# Minibinder variants against Flavobacterium VirB7

The target is the type IV secretion system putative lipoprotein VirB7 from Flavobacterium.

Target sequence: MDNIKLYIHLNQKTMKKLILLFSLLVILTACSTSDNEENSKDNFNPPDWIIGSWRSDNGTMYTFRNDDIICTSEGNRVSYKDKVAFLKSGKSTYSITETKTNDSYIAEFKVSNKTTIFSFSKISATKITSNEHLSGNYKKH

Starting binder sequence: MDVVGEVVRRLRRKGWSEEAIEEVARPARAYVKEARRRNGNRLSEREERRLLNYIMRLVTFPPFFR

The predicted pose of the binder on its target:
Amino acid sequence: MDNIKLYIHLNQKTMKKLILLFSLLVILTACSTSDNEENSKDNFNPPDWIIGSWRSDNGTMYTFRNDDIICTSEGNRVSYKDKVAFLKSGKSTYSITETKTNDSYIAEFKVSNKTTIFSFSKISATKITSNEHLSGNYKKH
Amino acid sequence: MDVVGEVVRRLRRKGWSEEAIEEVARPARAYVKEARRRNGNRLSEREERRLLNYIMRLVTFPPFFR
Repeated sequence: MDNIKLYIHLNQKTMKKLILLFSLLVILTACSTSDNEENSKDNFNPPDWIIGSWRSDNGTMYTFRNDDIICTSEGNRVSYKDKVAFLKSGKSTYSITETKTNDSYIAEFKVSNKTTIFSFSKISATKITSNEHLSGNYKKH
Repeated sequence: MDVVGEVVRRLRRKGWSEEAIEEVARPARAYVKEARRRNGNRLSEREERRLLNYIMRLVTFPPFFR
């Protein structure tokens, strides 16, 4: 029984790796025509499911656009696209790393030795949770 | 007005380290120079004040150099 469970477990890992390789191959084919794949990106690119405005009970807001994460907290509205433009104007070093699925969005914004982590879980079409920066539950506005 | 000089003074008053202030001042000098260049190398006092307030908001809410 233990050998059968190990075989099934290894076989499932092999199938996952094959599926990932197929997905990676498709992605590489699509990206090879138009993309310079460095490990950092020039701007944020939030997934379609998070686009729009979201409000928490304490009045904190997130607004996501195709190229921006906008935070409103304590009466201050700040665009991370604008922060990036500020850094670009001075040729300052920064990096953006994003991981997207159908129900999660993680973005890491690193400037010098400081890192801001955005992490969101999709609860429904109208509800998300922020797990890191400005953590809490948000409803689509 | 010296927009970058005023940014530096305000951050120093807020207790920022000199190292963190320089990490802001460097891009701020470039940003202000470009803003002036787009407006024929001239900004009104009102435009300079708006630029100052904008830069202060970008770097303090939330801070990314402190």

Every structure and binding outcome here comes from computation, not from experiment.

## The helices facing target Phe86, and the adjoining loop

Up, down or flat: where does the binder swap Leu58Thr send predicted binding?

Result: Far down from the starting design, which remains the incumbent, or best so far. In binder helix 3, Leu58 rests against target Asp82, Lys83 and Phe86. Threonine keeps the backbone hydrogen bond to Lys83 but loses Asp82, and the binder shifts. Its shorter side chain probably fills this space less well.

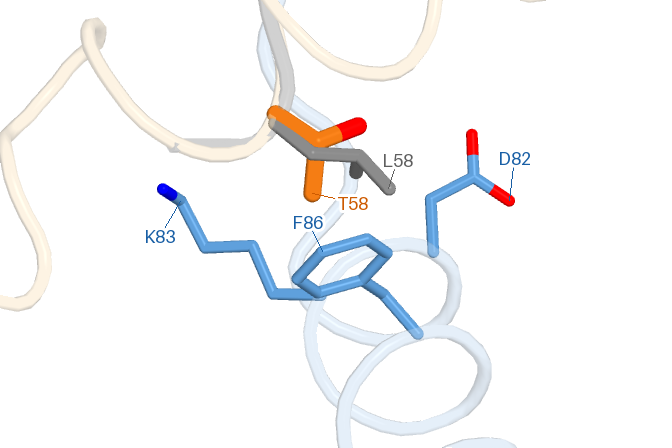
Leu58Thr near target Asp82, Lys83 and Phe86, with the old binder overlaid on the new pose (old side chain gray, new orange, target residues blue). The close-ups each come from a single predicted structure, whose polar contacts are dashed; only those that persist from model to model count as bonds in the text.

Is the Leu58Asp variant modelled as a tighter or looser binder than the incumbent?

Result: Much looser. No reliable bound arrangement emerges, so there are no new contacts to compare. Plausibly, a negative charge is unwelcome beside target Asp82 and the nonpolar ring of Phe86.

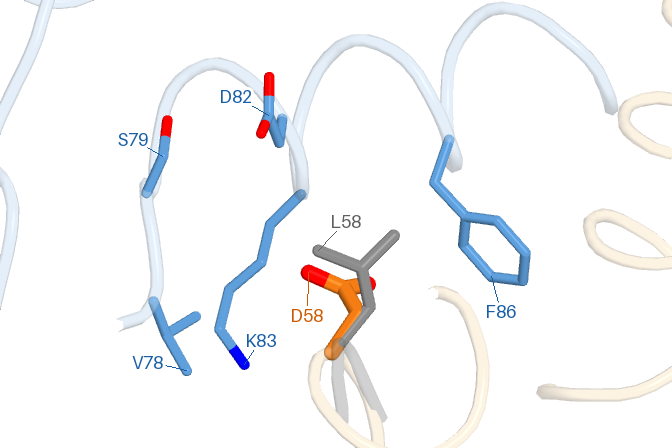
Leu58Asp overlaid on the earlier pose, near target Asp82, Lys83 and Phe86.

Would the predictions prefer Ala28Phe+Phe61His over the incumbent?

Result: No, they favor the incumbent by far. Binder Ala28, in helix 2, touches target Phe86, while binder Phe61, in the loop after helix 3, meets target Asn76 and Val78. The variant cannot be placed with confidence. Crowding at position 28 is possible, but neither swap is tested alone.

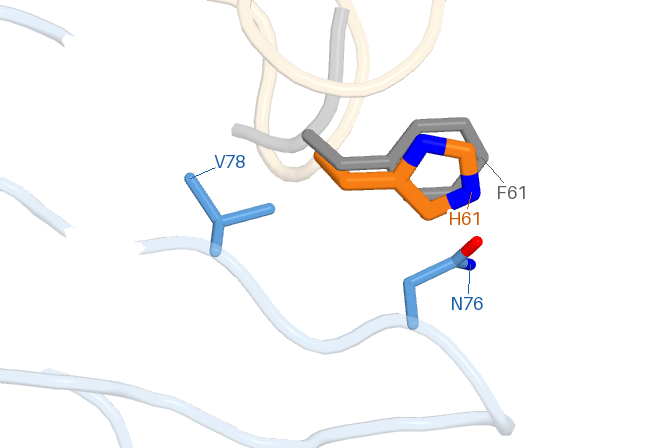
Phe61His overlaid on the earlier pose, near target Asn76 and Val78.

How does Ala28Leu rank against the incumbent in computed binding?

Result: Far below it. Leucine still touches target Phe86, as alanine does, but binder Ile55 loses its contact with that ring. The extra bulk seems to disturb the fit of neighboring side chains.

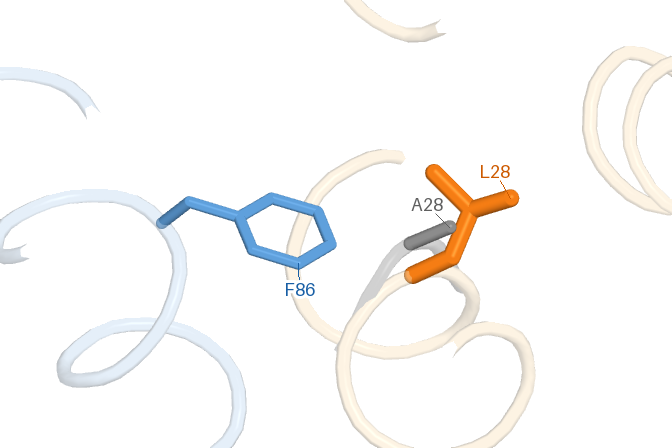
Ala28Leu beside target Phe86.

Is Leu58Phe+Arg66Gly predicted to strengthen or weaken binding?

Result: Predicted to weaken it. Binder Phe58 keeps target Lys83 and Phe86 but loses Asp82, and position 66 only grazes the target before and after. The binder shifts, gaining contacts with target Ser92, Asn113 and Lys114. Meanwhile its Ala28 and Tyr31 leave Phe86, and its Tyr54 loses a hydrogen bond to Asp82. The gains apparently do not cover these losses.

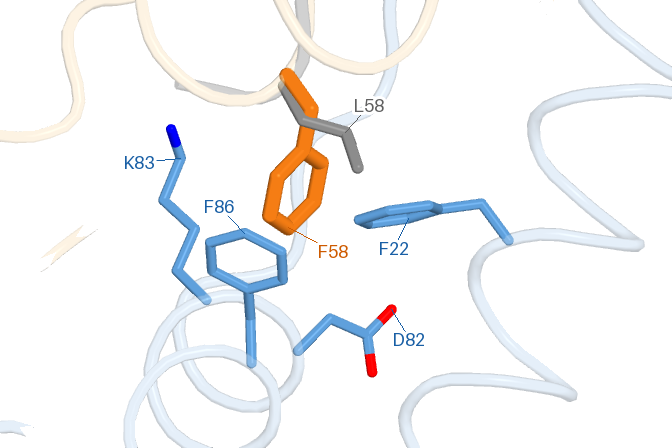
Leu58Phe near target Asp82, Lys83 and Phe86, with the old binder overlaid on the new pose.

What is the expected effect of Leu58Lys+Phe61Ser on binding?

Result: Strongly negative. Two hydrophobic side chains that lie against the target give way to a charged one and a small polar one. Lost nonpolar packing is a reasonable guess, though there is no dependable model of the complex to check.

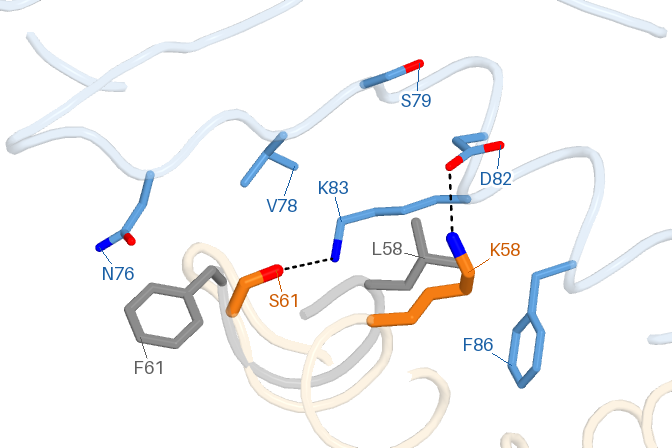
Leu58Lys+Phe61Ser near target Asn76, Val78, Asp82, Lys83 and Phe86.

Does predicted binding go up, go down or stay flat with Leu58Phe+Phe61Ile?

Result: Down. Binder Phe58 retains leucine's partners, while Ile61 keeps target Asn76 but loses Val78. The binder moves, and its Glu23 gains hydrogen bonds to target Ser92 and Thr93. Its Ala28 and Ile55 leave target Phe86, and its Tyr54 no longer hydrogen-bonds to target Asp82. Both variants with Phe58 shift, suggesting that a ring fits awkwardly there.

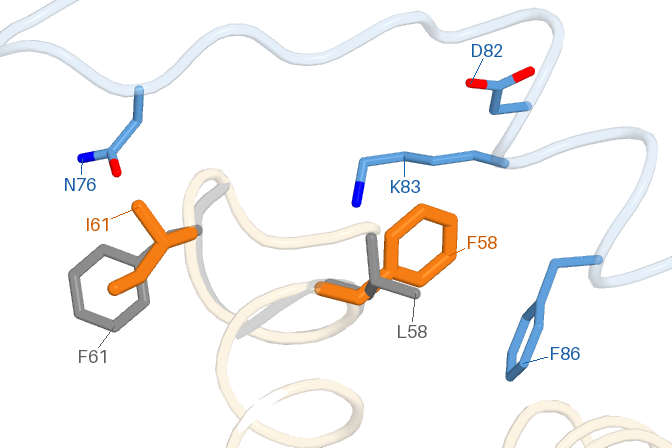
Leu58Phe+Phe61Ile near target Asn76, Asp82, Lys83 and Phe86, with the old binder overlaid on the new pose.

Is Pro27Ile+Glu47Gln expected to bind more tightly or more loosely than the incumbent?

Result: Much more tightly, and it becomes the incumbent. Binder Pro27 touches only target Phe86, whereas isoleucine also reaches Leu87 and Gly90, and binder Ala30 now meets target Ser89. Isoleucine offers more nonpolar surface, and removing proline may steady helix 2. Position 47 makes no lasting target contact in either form, so Ile27 is the likelier cause, although it is not isolated.

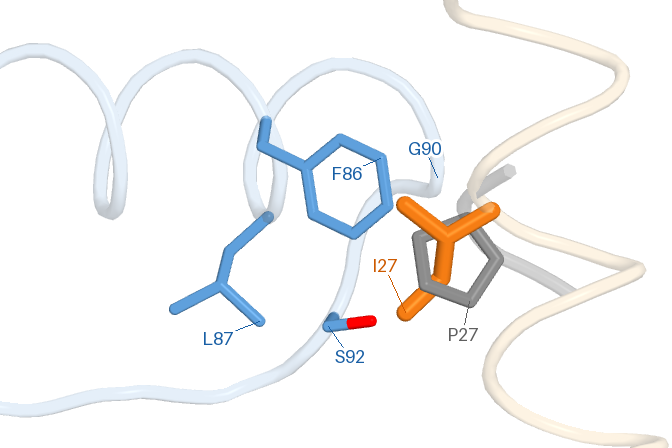
Pro27Ile near target Phe86, Leu87, Gly90 and Ser92.

Would Ala28Phe+Arg57Glu be preferred over this incumbent for engaging the target?

Result: No, the incumbent is predicted to bind far better. The swaps enlarge the alanine beside target Phe86 and reverse the charge of binder Arg57, which leans on target Val78. No trustworthy complex results. Crowding at position 28 would again fit, but the charge reversal may contribute.

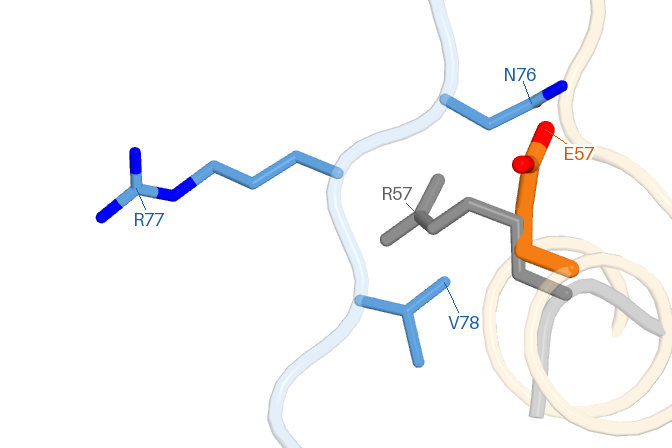
Arg57Glu overlaid on the earlier pose, near target Asn76, Arg77 and Val78.

Where does Arg26His+Ile27Phe stand against the incumbent in predicted binding?

Result: Far below it. In the incumbent, Arg26 hydrogen-bonds to target Ser92 and the backbone of Gly90, beside the patch that binder Ile27 covers. The variant finds no convincing placement. Histidine may be too short for those bonds, or phenylalanine too bulky for the patch.

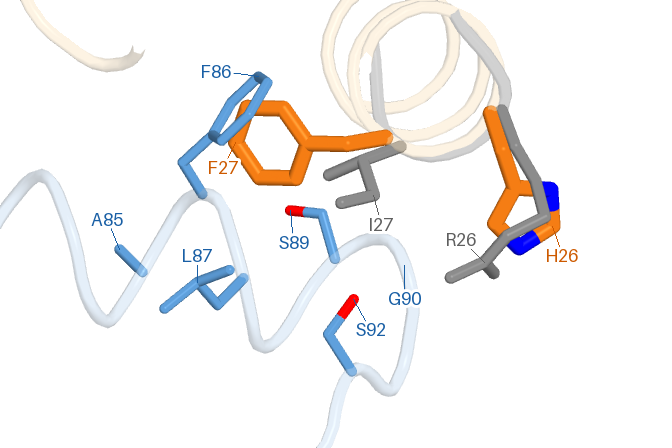
Arg26His+Ile27Phe overlaid on the earlier pose, near target Phe86, Leu87, Gly90 and Ser92.

## Around target Asp82 and Lys83

Should Val59Phe+Pro62Asp strengthen or weaken modelled binding?

Result: It is predicted to weaken it greatly. Binder position 59 still touches target Phe86. In the binder loop, Asp62 trades proline's backbone hydrogen bond to target Lys83 for a salt bridge with it and a hydrogen bond to target Tyr80. However, the binder shifts. Despite some new contacts, its Arg26 and Ile27 lose target Gly90, and its Ala28 leaves Phe86. An attractive charge pair can evidently accompany a poorer overall fit.

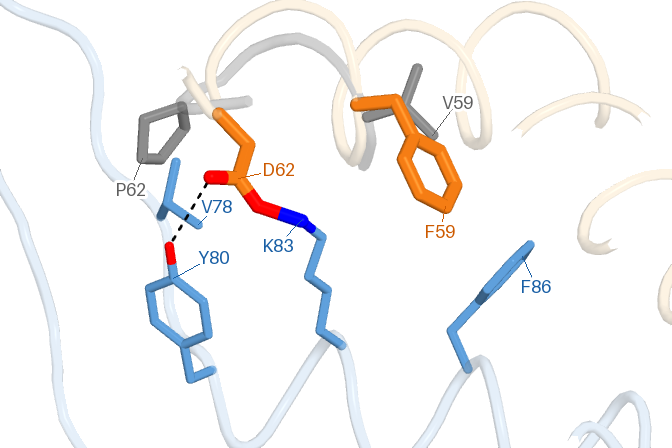
Val59Phe+Pro62Asp near target Tyr80, Lys83 and Phe86, with the old binder overlaid on the new pose.

What is the computed effect of Arg36Tyr+Tyr54His on binding?

Result: Positive. Both swaps are carried forward. Binder His54 stays against target Asp82 without tyrosine's hydrogen bond, binder Arg57 loses target Val78, and position 36 has no persistent target contact before or after. The contacts do not explain the gain.

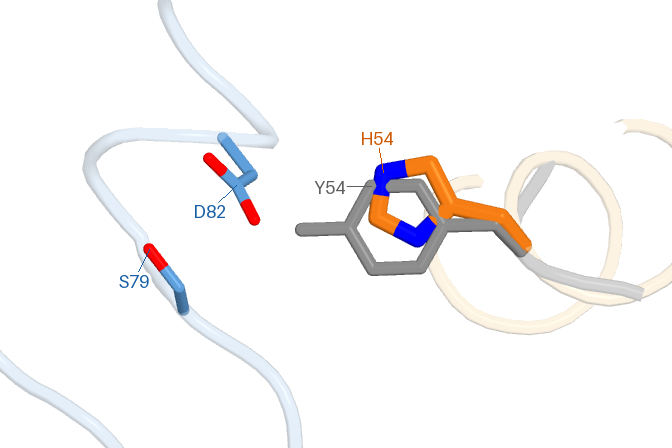
Tyr54His near target Ser79 and Asp82.

Up, down or flat: how does Ala28Trp+Pro62Tyr affect predicted binding?

Result: Sharply down. Large rings replace the alanine against target Phe86 and the proline that meets target Lys83 and Lys114, and the binder's placement becomes uncertain. Every variant that enlarges Ala28 has fared badly, which suggests limited room, though Tyr62 may share the blame.

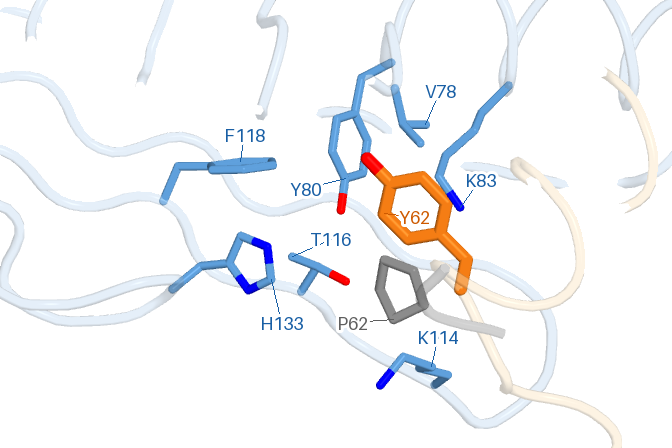
Pro62Tyr overlaid on the earlier pose, near target Tyr80, Lys83, Lys114 and His133.

## The binder's terminal loop and nearby helix positions

Is Pro62Glu+Phe64Met a tighter or looser binder than the incumbent in the predictions?

Result: Neither. Predicted affinity is about the same, and the incumbent stays. Binder Glu62 keeps the backbone bond to target Lys83, gives up Lys114 and adds hydrogen bonds to Tyr80 and His133. Binder Met64 covers the same target residues as phenylalanine: Lys83, Leu87, Phe109 and Val111. The swaps may each be neutral, or they may cancel.

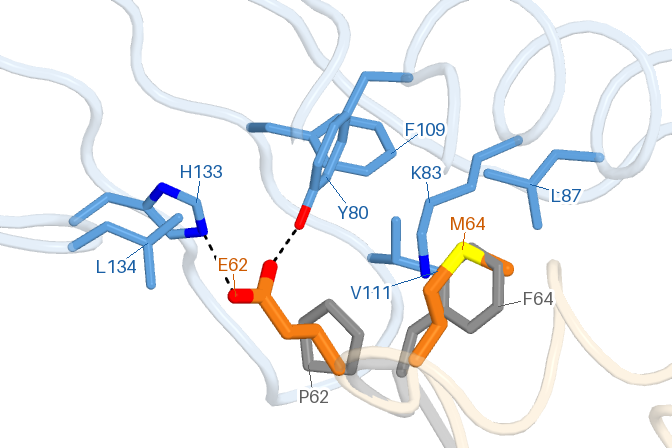
Pro62Glu+Phe64Met near target Tyr80, Lys83, Leu87, Phe109, Val111 and His133.

Would Phe61Asn be chosen over the incumbent on computed binding?

Result: No, they are about level, so the swap is not kept. Asparagine loses the ring's contacts with target Ser73, Asn76 and Val78 but preserves the backbone hydrogen bond to Lys83, while binder Pro62 gains target His133. The ring appears dispensable in this setting.

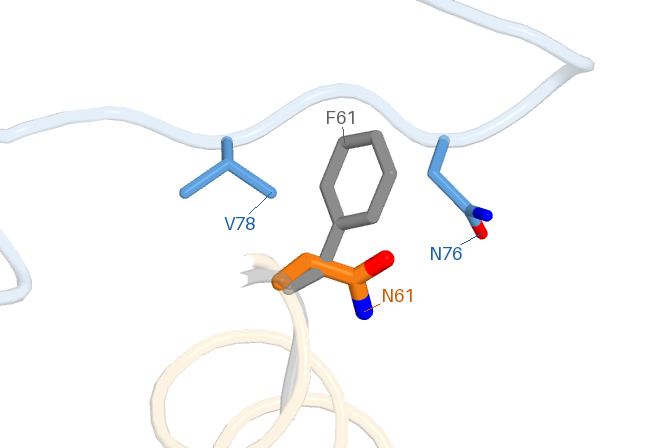
Phe61Asn near target Asn76 and Val78, with the old binder overlaid on the new pose.

How should Tyr31Arg+Phe65Leu rank against the incumbent in expected binding?

Result: Far below it. Binder Arg31 keeps target Phe86 but loses Ser89, and binder Leu65 keeps target Val111 while exchanging Ser112 for Leu87. The binder's Glu34 and Arg57 gain contacts, but its Phe61 loses target Ser73, Val78 and the backbone bond to Lys83. Either removing the aromatic ring beside Phe86 or disturbing the loop could be responsible.

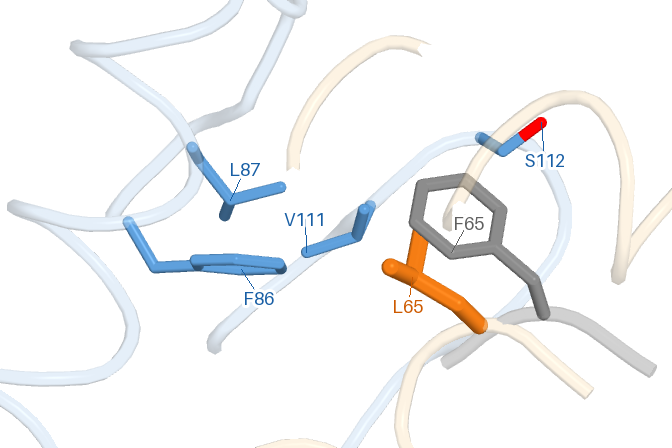
Phe65Leu near target Phe86, Leu87, Val111 and Ser112.

Is Leu58Asn predicted to strengthen or weaken binding?

Result: Predicted to weaken it. Asparagine maintains the contacts with target Asp82 and Lys83, including the backbone bond, but loses Phe86. Binder Phe61 also slips off target Ser73 and Val78. A polar amide seems a poor substitute for leucine's nonpolar shape.

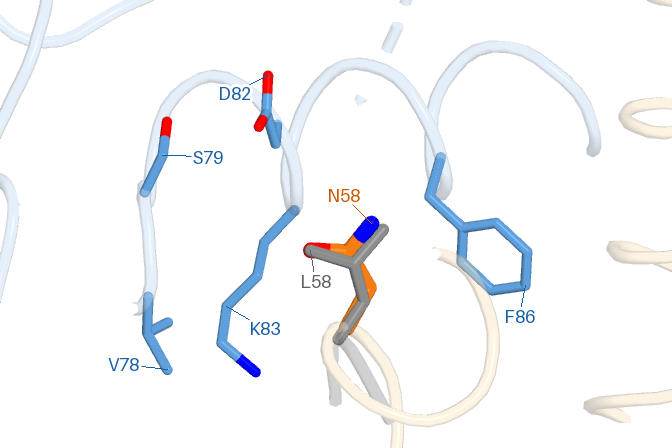
Leu58Asn near target Asp82, Lys83 and Phe86.

What is the modelled effect of Pro62Asn on binding?

Result: Positive. This variant becomes the incumbent. Asparagine keeps proline's backbone bond to target Lys83, adds hydrogen bonds to target Tyr80, Lys114 and Thr116, and lies against His133. Nearby, binder Phe61 exchanges target Ser73 and Asn76 for Cys71 and Tyr80. A neutral amide can both donate and accept hydrogen bonds, which probably suits this polar patch.

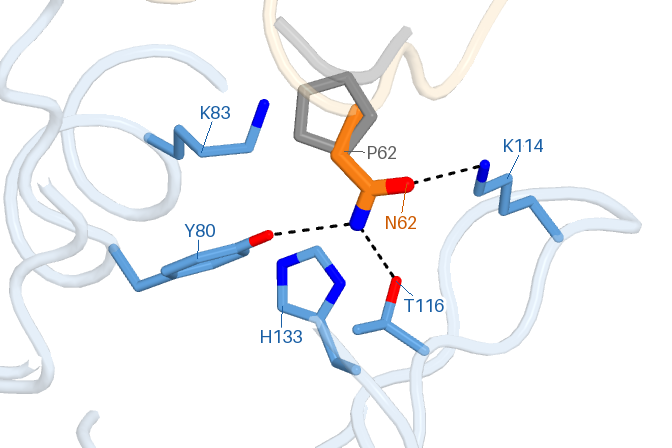
Pro62Asn near target Tyr80, Lys83, Lys114, Thr116 and His133.

## The whole interface

The best design overall carries Pro27Ile+Arg36Tyr+Glu47Gln+Tyr54His+Pro62Asn. It is predicted to bind far better than the start, with a confidently modelled interface.

Final binder sequence: MDVVGEVVRRLRRKGWSEEAIEEVARIARAYVKEAYRRNGNRLSERQERRLLNHIMRLVTFNPFFR

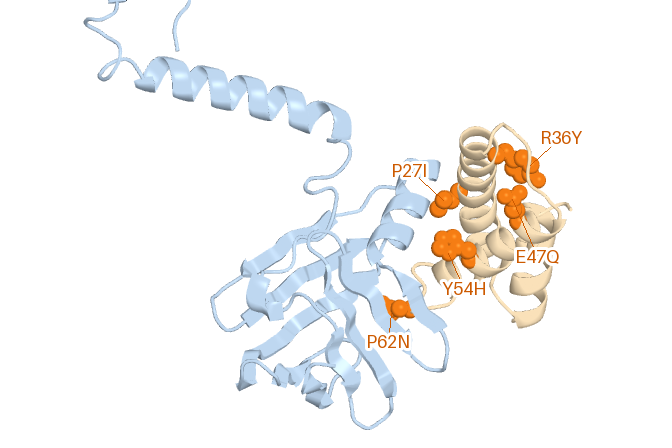
The final complex, with the target pale blue, the binder pale orange and side chains that differ from the start as orange spheres.

The predictions favor a close, largely nonpolar fit around target Phe86, supplied by binder Ile27, Ala28, Tyr31, Ile55, Leu58 and Val59. Single swaps most directly support a small residue at 28 and leucine at 58, while the case for Ile27 rests on paired swaps. At the edges, binder Arg26 hydrogen-bonds to target Gly90 and Ser92, and binder His54 sits against target Asp82.

In the binder loop, they favor asparagine at 62, backbone hydrogen bonds to target Lys83, and a hydrophobic residue at 64 facing target Leu87, Phe109 and Val111. Position 61 tolerates asparagine as well as phenylalanine. They disfavor bulk at 28, polar, charged or probably aromatic residues at 58, and swaps that gain outlying contacts while pulling the binder's helices out of their fit around target Phe86.